# Mutations in an antibody Fv directed at ribosomal protein uL23

The target was large ribosomal subunit protein uL23 from a Candidatus Aenigmatarchaeota archaeon.

Target sequence: MAEAVKREKSAAKKVTKAASDKKKSSLPPLTNPWTILQYPHLTEKSIGLVESKNTLVFVVDPRMNKKQVKWAVEHAFSVRVTNVNVLNDRKNRKRAFVTLAKENNALDIATRLGMI

Starting Fv: VH: EVQLQQSGPELVQPGASVKISCKTSGYDISYYAVHWVKQSHGKSLEWIGGISAGFNRISYKQSFKDKATLTVDKSSSTAYMELNSLTSEDSAVYYCATGGLKYWGQGTLVTVSA VL: DILLTQSPAILSVSPGERVSFSCRASQSIMPQLHWFQQRINGSPRLLIEYASVLASGIPSRFSGSGSGTDFTLTINSVESEDIADYYCQQNDKLPRTFGSGTKLEIK

Structure prediction before any mutation:
């Protein structure tokens, strides 16, 4: 509980500064989360993860790392992310498994994406 | 290519019911909710509700909860909307849409005769 | 419910002109705000997702911007095929709602 609150405040603070400063990285600047989040990855398994694991699966820009994906989801949906796992597929697409903190419901995000 | 094909126009009497079909192809119907949208002549679009076969969930705009019933048949990849107790205020074009409203059917004109 | 008010109701412009469509939300929303085109006798066609992301297959003369309560669709150089009604639509809060619409006329 306390760690989640601290992490959320730290992430929000960092994002505000990054957005205003156009910070450099080895990759494109983190100024628009929707350039990182391409579309939901939809299979029977990934749909099940929404309810069973509070987890959303996105196809993301393959140049992005876990931290950048976490930033994108947190800012696109105003949620706190506790875990991101990434996987590259055979077609050079990167899939990100994004687990939300328990105070956030992945089902609400699925609704905003039109999955529900 | 994602396609949504709706059933044809309906001319019905007040008090009757109508069931509009929306056959989907080009994707698995379980992956996105099928949404239904009403457009009265010369008016804006109004969301009626959505049905998710993948999540086994149905949502309705409150004003349509007693008017519309949404169902889906996964085996035929077809979503349905039934409108009951029709009045002249229900005369409209009804659309189905999916992919988060990216793909739309051609619309079904429902005319409730006086 | 989130009310989306579009202004003006009618825009009348010449080909090649730049036009902007306004959509104002009754309260602040996340930019789950989308723009649709509807030609006469046609179904809605998605133009812009998430306030600013150009949908697949849409000409680059279309763009979107905005956040909070104020959102804008822009056509940089209007073409005759752009004669249509334009609607904004939000997914941030249920029920999903559409704007009142703006009709684009070409002189």
């Amino acid at each position: 509980m306390a760690e989640a609150v601290k992490r959320e405040k730290s992430a929000a603070k960092k994002v505000t500064k990054a957005a205003s400063d156009k910070k450099k990285s080895s990759l494109p600047p983190l100024t628009n989360p929707w350039t990182i989040l391409q579309y939901p990855h939809l299979t029977e398994k990934s749909i099940g993860l929404v309810e069973s694991k509070n987890t959303l699966v996105f196809v993301v820009d393959p140049r992005m790392n876990k931290k950048q994906v976490k930033w994108a989801v947190e800012h696109a949906f105003s949620v706190r992310v506790t875990n991101v796992n990434v996987l590259n597929d055979r077609k050079n697409r990167k899939r990100a498994f994004v687990t939300l903190a328990k105070e956030n419901n992945a089902l609400d995000i699925a609704t905003r994406l039109g999955m529900i | 290519e994602v396609q949504l094909q709706q059933s044809g126009p309906e001319l019905v009497q007040p008090g009757a019911s109508v069931k509009i079909s929306c056959k989907t192809s080009g994707y698995d119907i379980s992956y996105y909710a099928v949404h239904w949208v009403k457009q009265s002549h010369g008016k804006s679009l109004e969301w009626i509700g959505g049905i998710s076969a993948g999540f086994n969930r149905i949502s309705y705009k409150q004003s349509f909860k007693d008017k519309a019933t949404l169902t889906v048949d996964k085996s035929s990849s077809t979503a349905y909307m039934e409108l009951n107790s029709l009045t002249s205020e229900d005369s409209a074009v009804y659309y189905c849409a999916t992919g988060g409203l990216k793909y739309w059917g051609q619309g079904t004109l429902v005319t409730v005769s006086a | 419910d989130i009310l989306l008010t579009q202004s003006p109701a009618i825009l009348s412009v010449s080909p090649g002109e730049r036009v902007s469509f306004s959509c104002r939300a009754s309260q602040s929303i996340m930019p789950q705000l989308h723009w649709f085109q509807q030609r006469i006798n046609g179904s809605p066609r998605l133009l812009i997702e998430y306030a600013s992301v150009l949908a697949s297959g849409i000409p680059s003369r279309f763009s979107g911007s905005g956040s909070g309560t104020d959102f804008t669709l822009t056509i940089n150089s209007v073409e005759s095929e752009d004669i249509a009604d334009y609607y904004c639509q939000q997914n941030d809060k249920l029920p999903r709602t559409f704007g009142s619409g703006t009709k684009l006329e070409i002189k």

The site comprised the target's last helix (L107 to L113) and tail (G114 to I116), flanked by L42, I47, V50 and E51 and by W34, A76, F77 and S78. Antibody residues are marked VH or VL and numbered sequentially along each chain; unmarked residues are the target's.

All structures and effects on binding were computed, not measured. Each trial mutated the baseline, the best design up to that point.

## 1. VH F55V and VL M30Y

VH F55, in CDR-H2, lay against I47, V50, E51, L107, M115 and I116, while VL M30, in CDR-L1, touched S78. The pair greatly weakened predicted binding. No reliable pose emerged, and the two effects could not be separated.

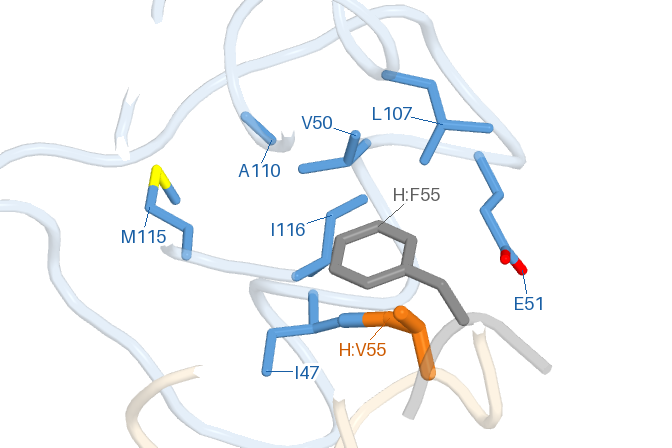
VH F55V near target I47, V50 and M115, with the old side chain gray, the new one orange and target residues blue. Each close-up shows one of several predicted models, with close polar atoms joined by dashes; some don't hold up in repeat predictions, and the text doesn't count them.

## 2. VH R57Y and VL M30Y

VH R57, in CDR-H2, formed a salt bridge with E51 and touched I116; VL M30 met S78. Predicted binding was far worse than the baseline's. The Fv could not be placed with confidence. Losing the charge pair may have mattered, as may the added bulk in VL.

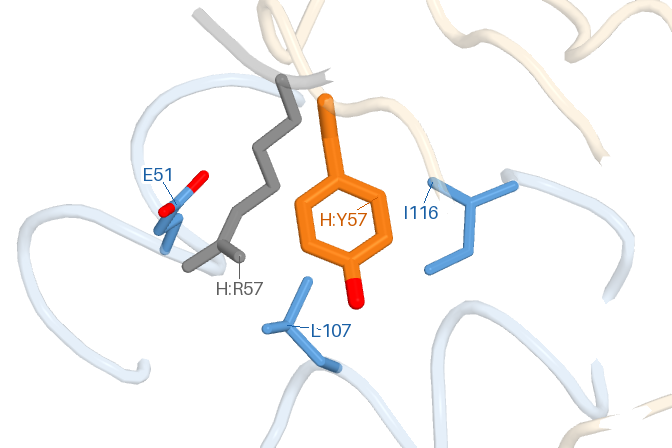
VH R57Y with target E51, L107 and I116.

## 3. VH I58T and VL D92A

VH I58, in CDR-H2, had no consistent target contact, whereas VL D92, in CDR-L3, formed a salt bridge with R112. In short, the prediction was much worse. The binding mode became uncertain, plausibly through loss of the bridge, although neither mutation was isolated.

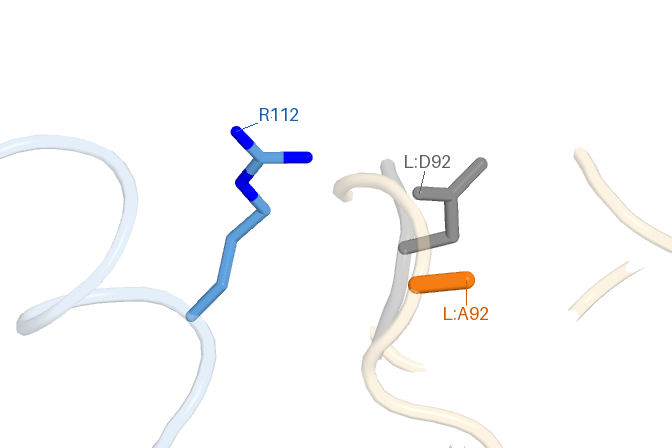
VL D92A with target R112.

## 4. VL V53A

VL V53, in CDR-L2, rested on W34. Shortening it weakened predicted binding. Alanine kept no stable contact, suggesting that valine's methyl groups were needed to reach the indole ring.

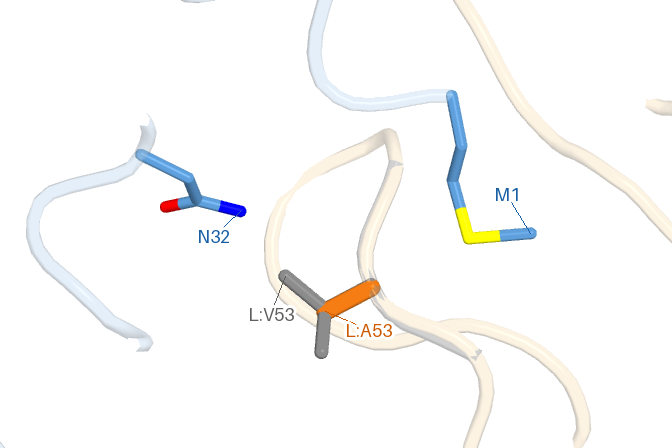
VL V53A with target M1 and N32, the old binder superposed on the new pose.

## 5. VH Y31S and VL R96I

VH Y31, in CDR-H1, covered L42, T43 and I47, and VL R96, in CDR-L3, hydrogen-bonded to the backbone of T111 and I116. Modelled binding fell far below the baseline's, with no dependable pose. Isoleucine's side chain cannot donate hydrogen bonds, which offered one possible explanation.

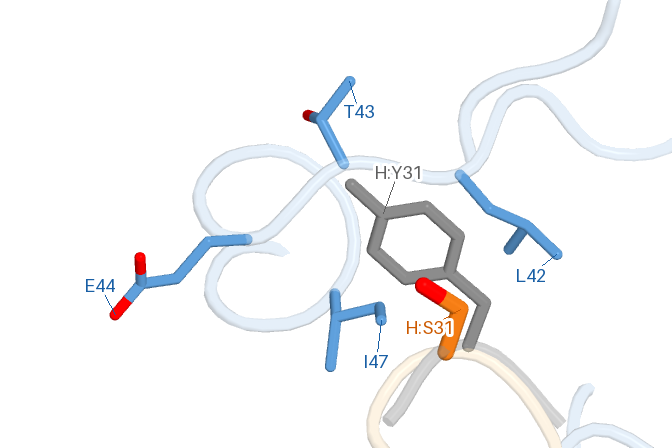
VH Y31S with target L42, T43 and I47, the variant superposed on the earlier pose.

## 6. VH Y31K and VL M30L

VH Y31 contacted L42, T43 and I47, and VL M30 contacted S78. The computed verdict, in a word, was better. VH K31 retained only L42, while VL L30 met F77. Leucine against an aromatic ring may have been favorable, but neither mutation could be credited alone. Both entered the baseline.

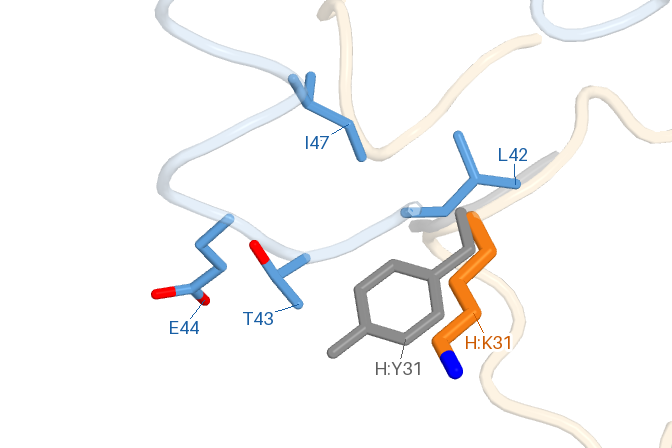
VH Y31K with target L42, T43, E44 and I47.

## 7. VH F55I and VL Q32W

VH F55 occupied the largely nonpolar patch around I47, V50 and M115. VL Q32, in CDR-L1, hydrogen-bonded to the A76 backbone and leaned on R112. These mutations sharply reduced predicted binding. With no trustworthy pose, contacts could not explain the loss.

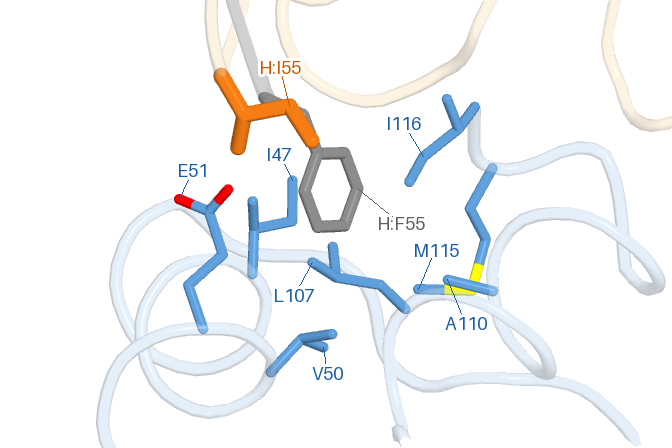
VH F55I with target I47, V50 and M115, the variant superposed on the earlier pose.

## 8. VH F55Y

This mutation added a hydroxyl to the ring touching I47, V50, E51, L107, M115 and I116. Predicted binding was far poorer than the baseline's. The Fv adopted a different pose, with tyrosine reaching only E51, L107 and I116. The patch probably could not accommodate a polar tip on the ring.

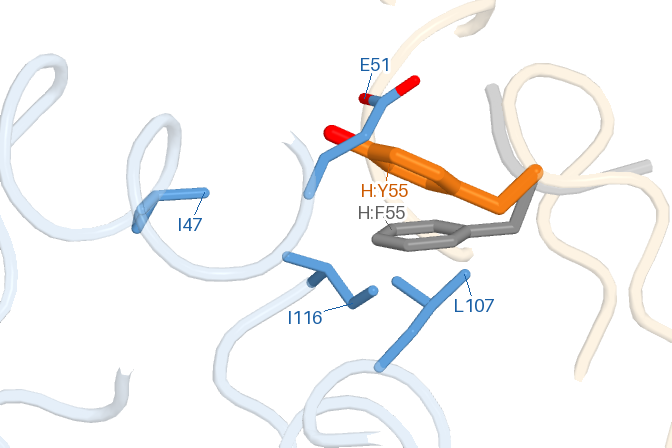
VH F55Y with target I47, E51, L107 and I116, the old binder superposed on the new pose.

## 9. VL Q32F

VL Q32 bonded to the A76 backbone and lay against R112. Put briefly, the prediction was better. Phenylalanine gave up the hydrogen bond but contacted W34, F77 and R112, and VL Y50 gained L113. Aromatic packing apparently outweighed the losses, which included the bond from VH S52 to the M115 backbone and the contact of VH F55 with E51. The mutation was carried forward.

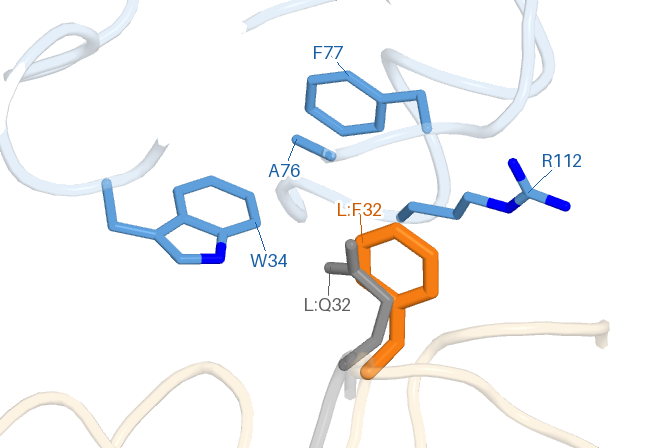
VL Q32F with target W34, A76, F77 and R112.

## 10. VL N91S

VL N91, in CDR-L3, sat against R112. Serine left predicted binding about as it was. It kept that contact and added a hydrogen bond to the R112 backbone, perhaps only repaying the cost of displacing water. The baseline was retained.

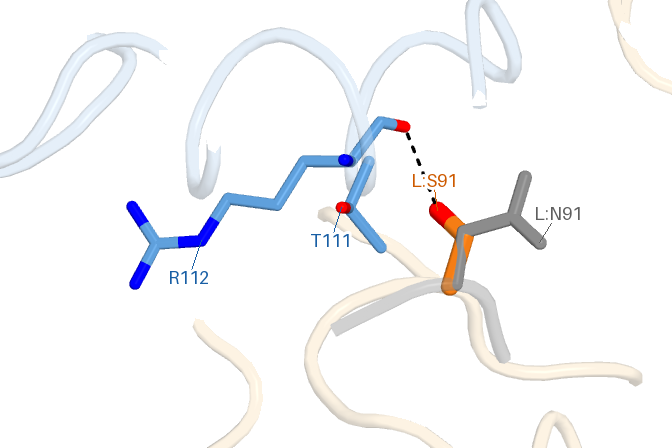
VL N91S with target T111 and R112.

## 11. VL R96Y

VL R96 bonded to the backbone at both T111 and I116. Computed binding was much weaker than the baseline's. Tyrosine held only T111 and VL Y50 lost L113, although VH S52 and VL N91 gained backbone bonds. Arginine's branched, charged tip probably suited the target's C-terminus better than a single hydroxyl.

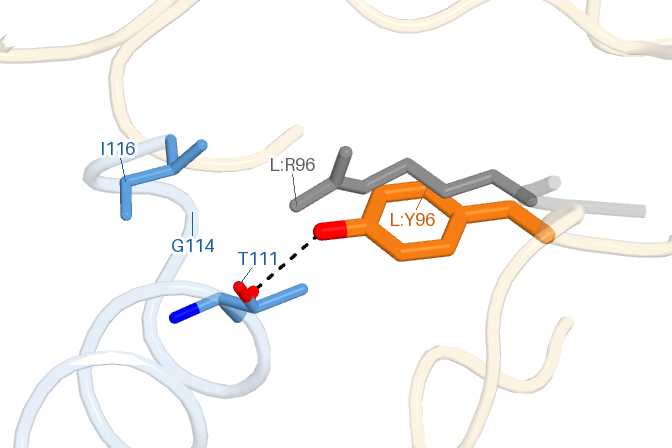
VL R96Y with target T111, G114 and I116.

## 12. VH G99Q

VH G99, in CDR-H3, made no persistent target contact. In a word, the predicted result was worse. Glutamine only grazed G114. VH K31 gained a bond to the L42 backbone, but VH R57 lost I116 and VL V53 lost W34, suggesting that the added bulk disturbed packing elsewhere.

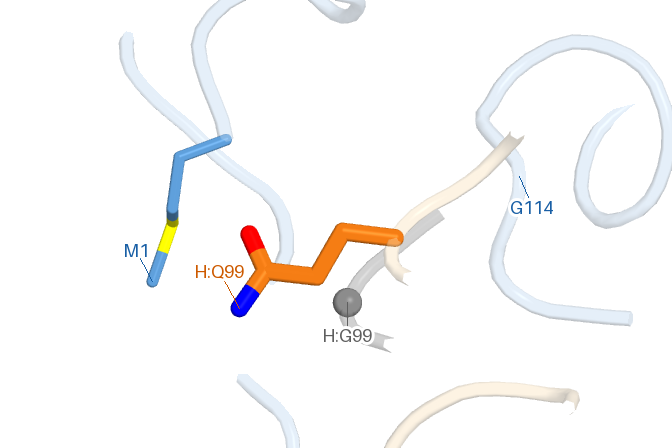
VH G99Q with target M1 and G114.

## 13. VH F55M and VL R96V

VH F55 contacted I47, V50, L107, M115 and I116, while VL R96 bridged the T111 and I116 backbone. Replacing both greatly weakened modelled binding. Methionine lost L107 and M115, and valine had no lasting contact. Poorer packing and missing hydrogen bonds may both have contributed.

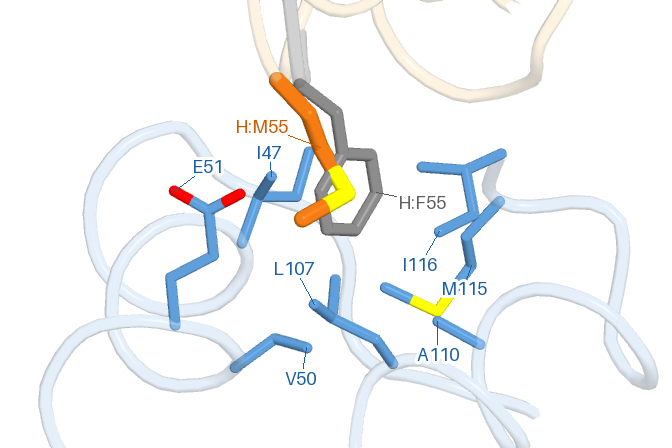
VH F55M with target I47, V50, L107, M115 and I116.

## 14. VH Y32H and VL R96H

VH Y32, in CDR-H1, spanned P40, L42, G114 and M115; VL R96 bonded to T111 and I116. Predicted binding was worse than the baseline's. VH H32 kept only L42, VL H96 scarcely reached T111, and VH A33 lost its backbone bond to M115. New contacts, including a bond from VH H35 to the I116 backbone, apparently did not make up for the shorter side chains.

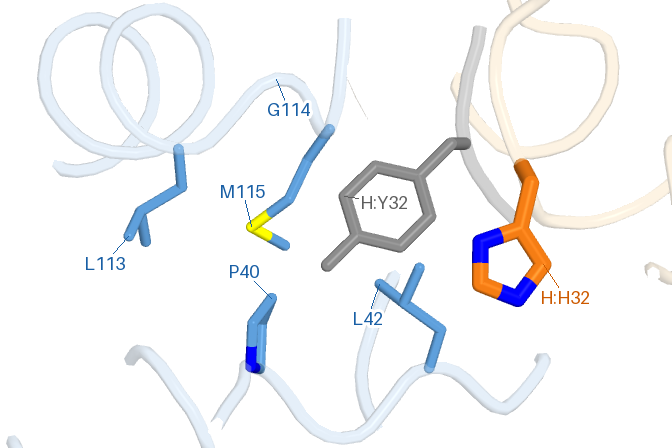
VH Y32H with target P40, L42, G114 and M115.

## 15. VH S30Q and VL P31G

VH S30, in CDR-H1, brushed I47, and VL P31, in CDR-L1, rested on W34. The computed outcome was, simply, better. Glutamine still only brushed I47 and glycine made no regular contact, so the contacts did not explain the gain. Both mutations joined the baseline.

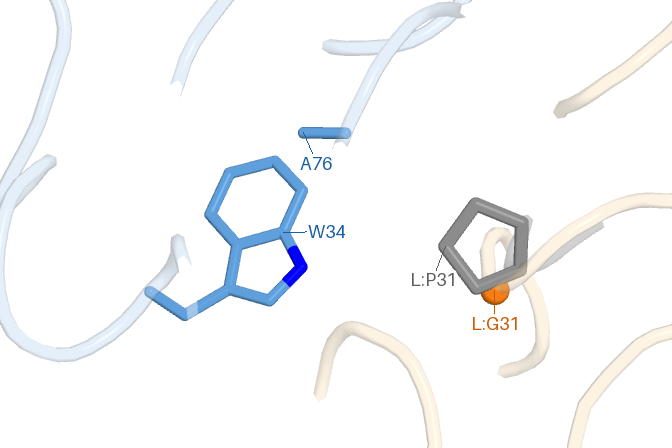
VL P31G with target W34 and A76.

## 16. VL D92P

VL D92 paired with the charge of R112. Proline strongly reduced predicted binding. The salt bridge gave way to a hydrogen bond from the antibody backbone, and the pose shifted, drawing VH K31 and VH Y32 off L42. As alanine had also removed the charge in trial 3, the bridge probably helped orient the Fv, though proline's rigidity may have added a cost.

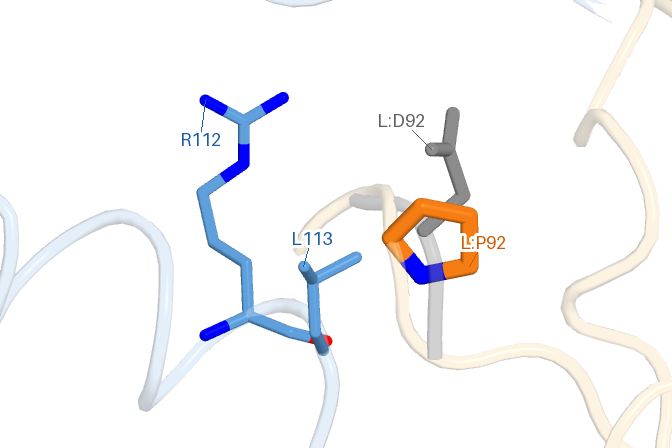
VL D92P with target R112 and L113, the old binder superposed on the new pose.

## 17. VH F55V

Valine, this time alone, replaced the ring touching I47, V50, L107, M115 and I116. Expected binding was far below the baseline's. Only the L107 contact survived at this position, and the pose moved. Valine was probably too short to span the patch.

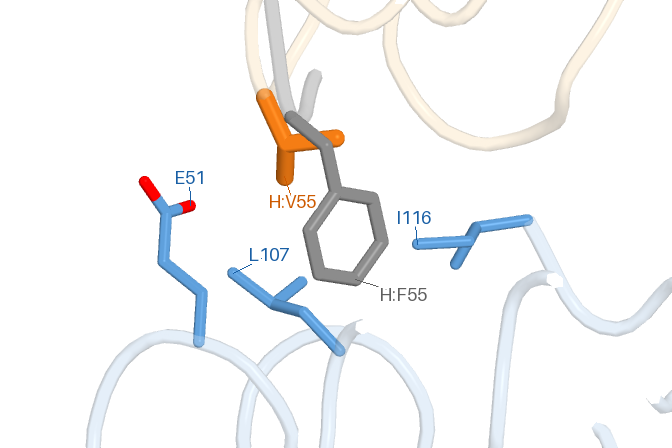
VH F55V with target E51, L107 and I116, the old binder superposed on the new pose.

## 18. VH F55L and VL L30D

VH F55 covered the same patch, while VL L30 lightly touched A76, F77, S78 and R112. In sum, the prediction was much worse. VH L55 kept all the ring's partners except L107, and VL D30 just reached S78. Losing the flat ring, placing a charge near F77, or both could have been responsible.

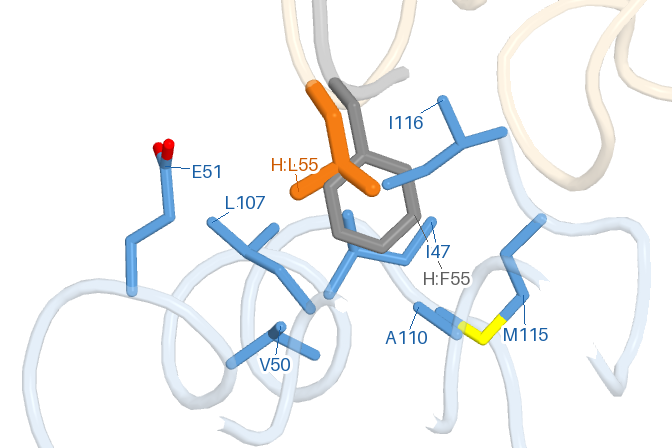
VH F55L with target I47, V50, L107, M115 and I116.

## Final design and the target's preferences

The best design came from trial 15 and carried VH S30Q, VH Y31K, VL M30L, VL P31G and VL Q32F. Its predicted binding was far better than the starting Fv's, and its interface was modelled with confidence.

Final Fv: VH: EVQLQQSGPELVQPGASVKISCKTSGYDIQKYAVHWVKQSHGKSLEWIGGISAGFNRISYKQSFKDKATLTVDKSSSTAYMELNSLTSEDSAVYYCATGGLKYWGQGTLVTVSA VL: DILLTQSPAILSVSPGERVSFSCRASQSILGFLHWFQQRINGSPRLLIEYASVLASGIPSRFSGSGSGTDFTLTINSVESEDIADYYCQQNDKLPRTFGSGTKLEIK

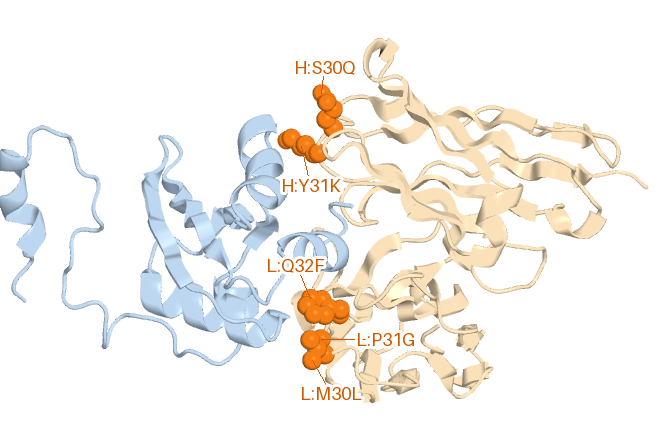
The final complex, with the target pale blue, the binder pale orange and side chains that differ from the start as orange spheres.

The predictions favored a binder that held the target's tail through both packing and backbone hydrogen bonds. VH F55 covered M115 and I116 along with I47, V50 and L107, and VH Y32 lay across P40, L42, G114 and M115. VH A33 paired with the M115 backbone, while the long, multiple donor VL R96 reached T111 and I116. Around this core, the favored design matched charges, VL D92 with R112 and VH R57 with E51, and offered W34 aromatic or aliphatic partners in VL F32, VL Y50 and VL V53.

Single mutations argued against tyrosine or valine in place of VH F55, tyrosine for VL R96, proline for VL D92, alanine for VL V53 and glutamine for VH G99. Every paired trial that replaced VH F55 or VL R96 also lowered predicted binding. The computed gains all came from CDR-H1 and CDR-L1 with those anchors intact, and the one traceable to a single mutation placed a phenylalanine against W34 and F77.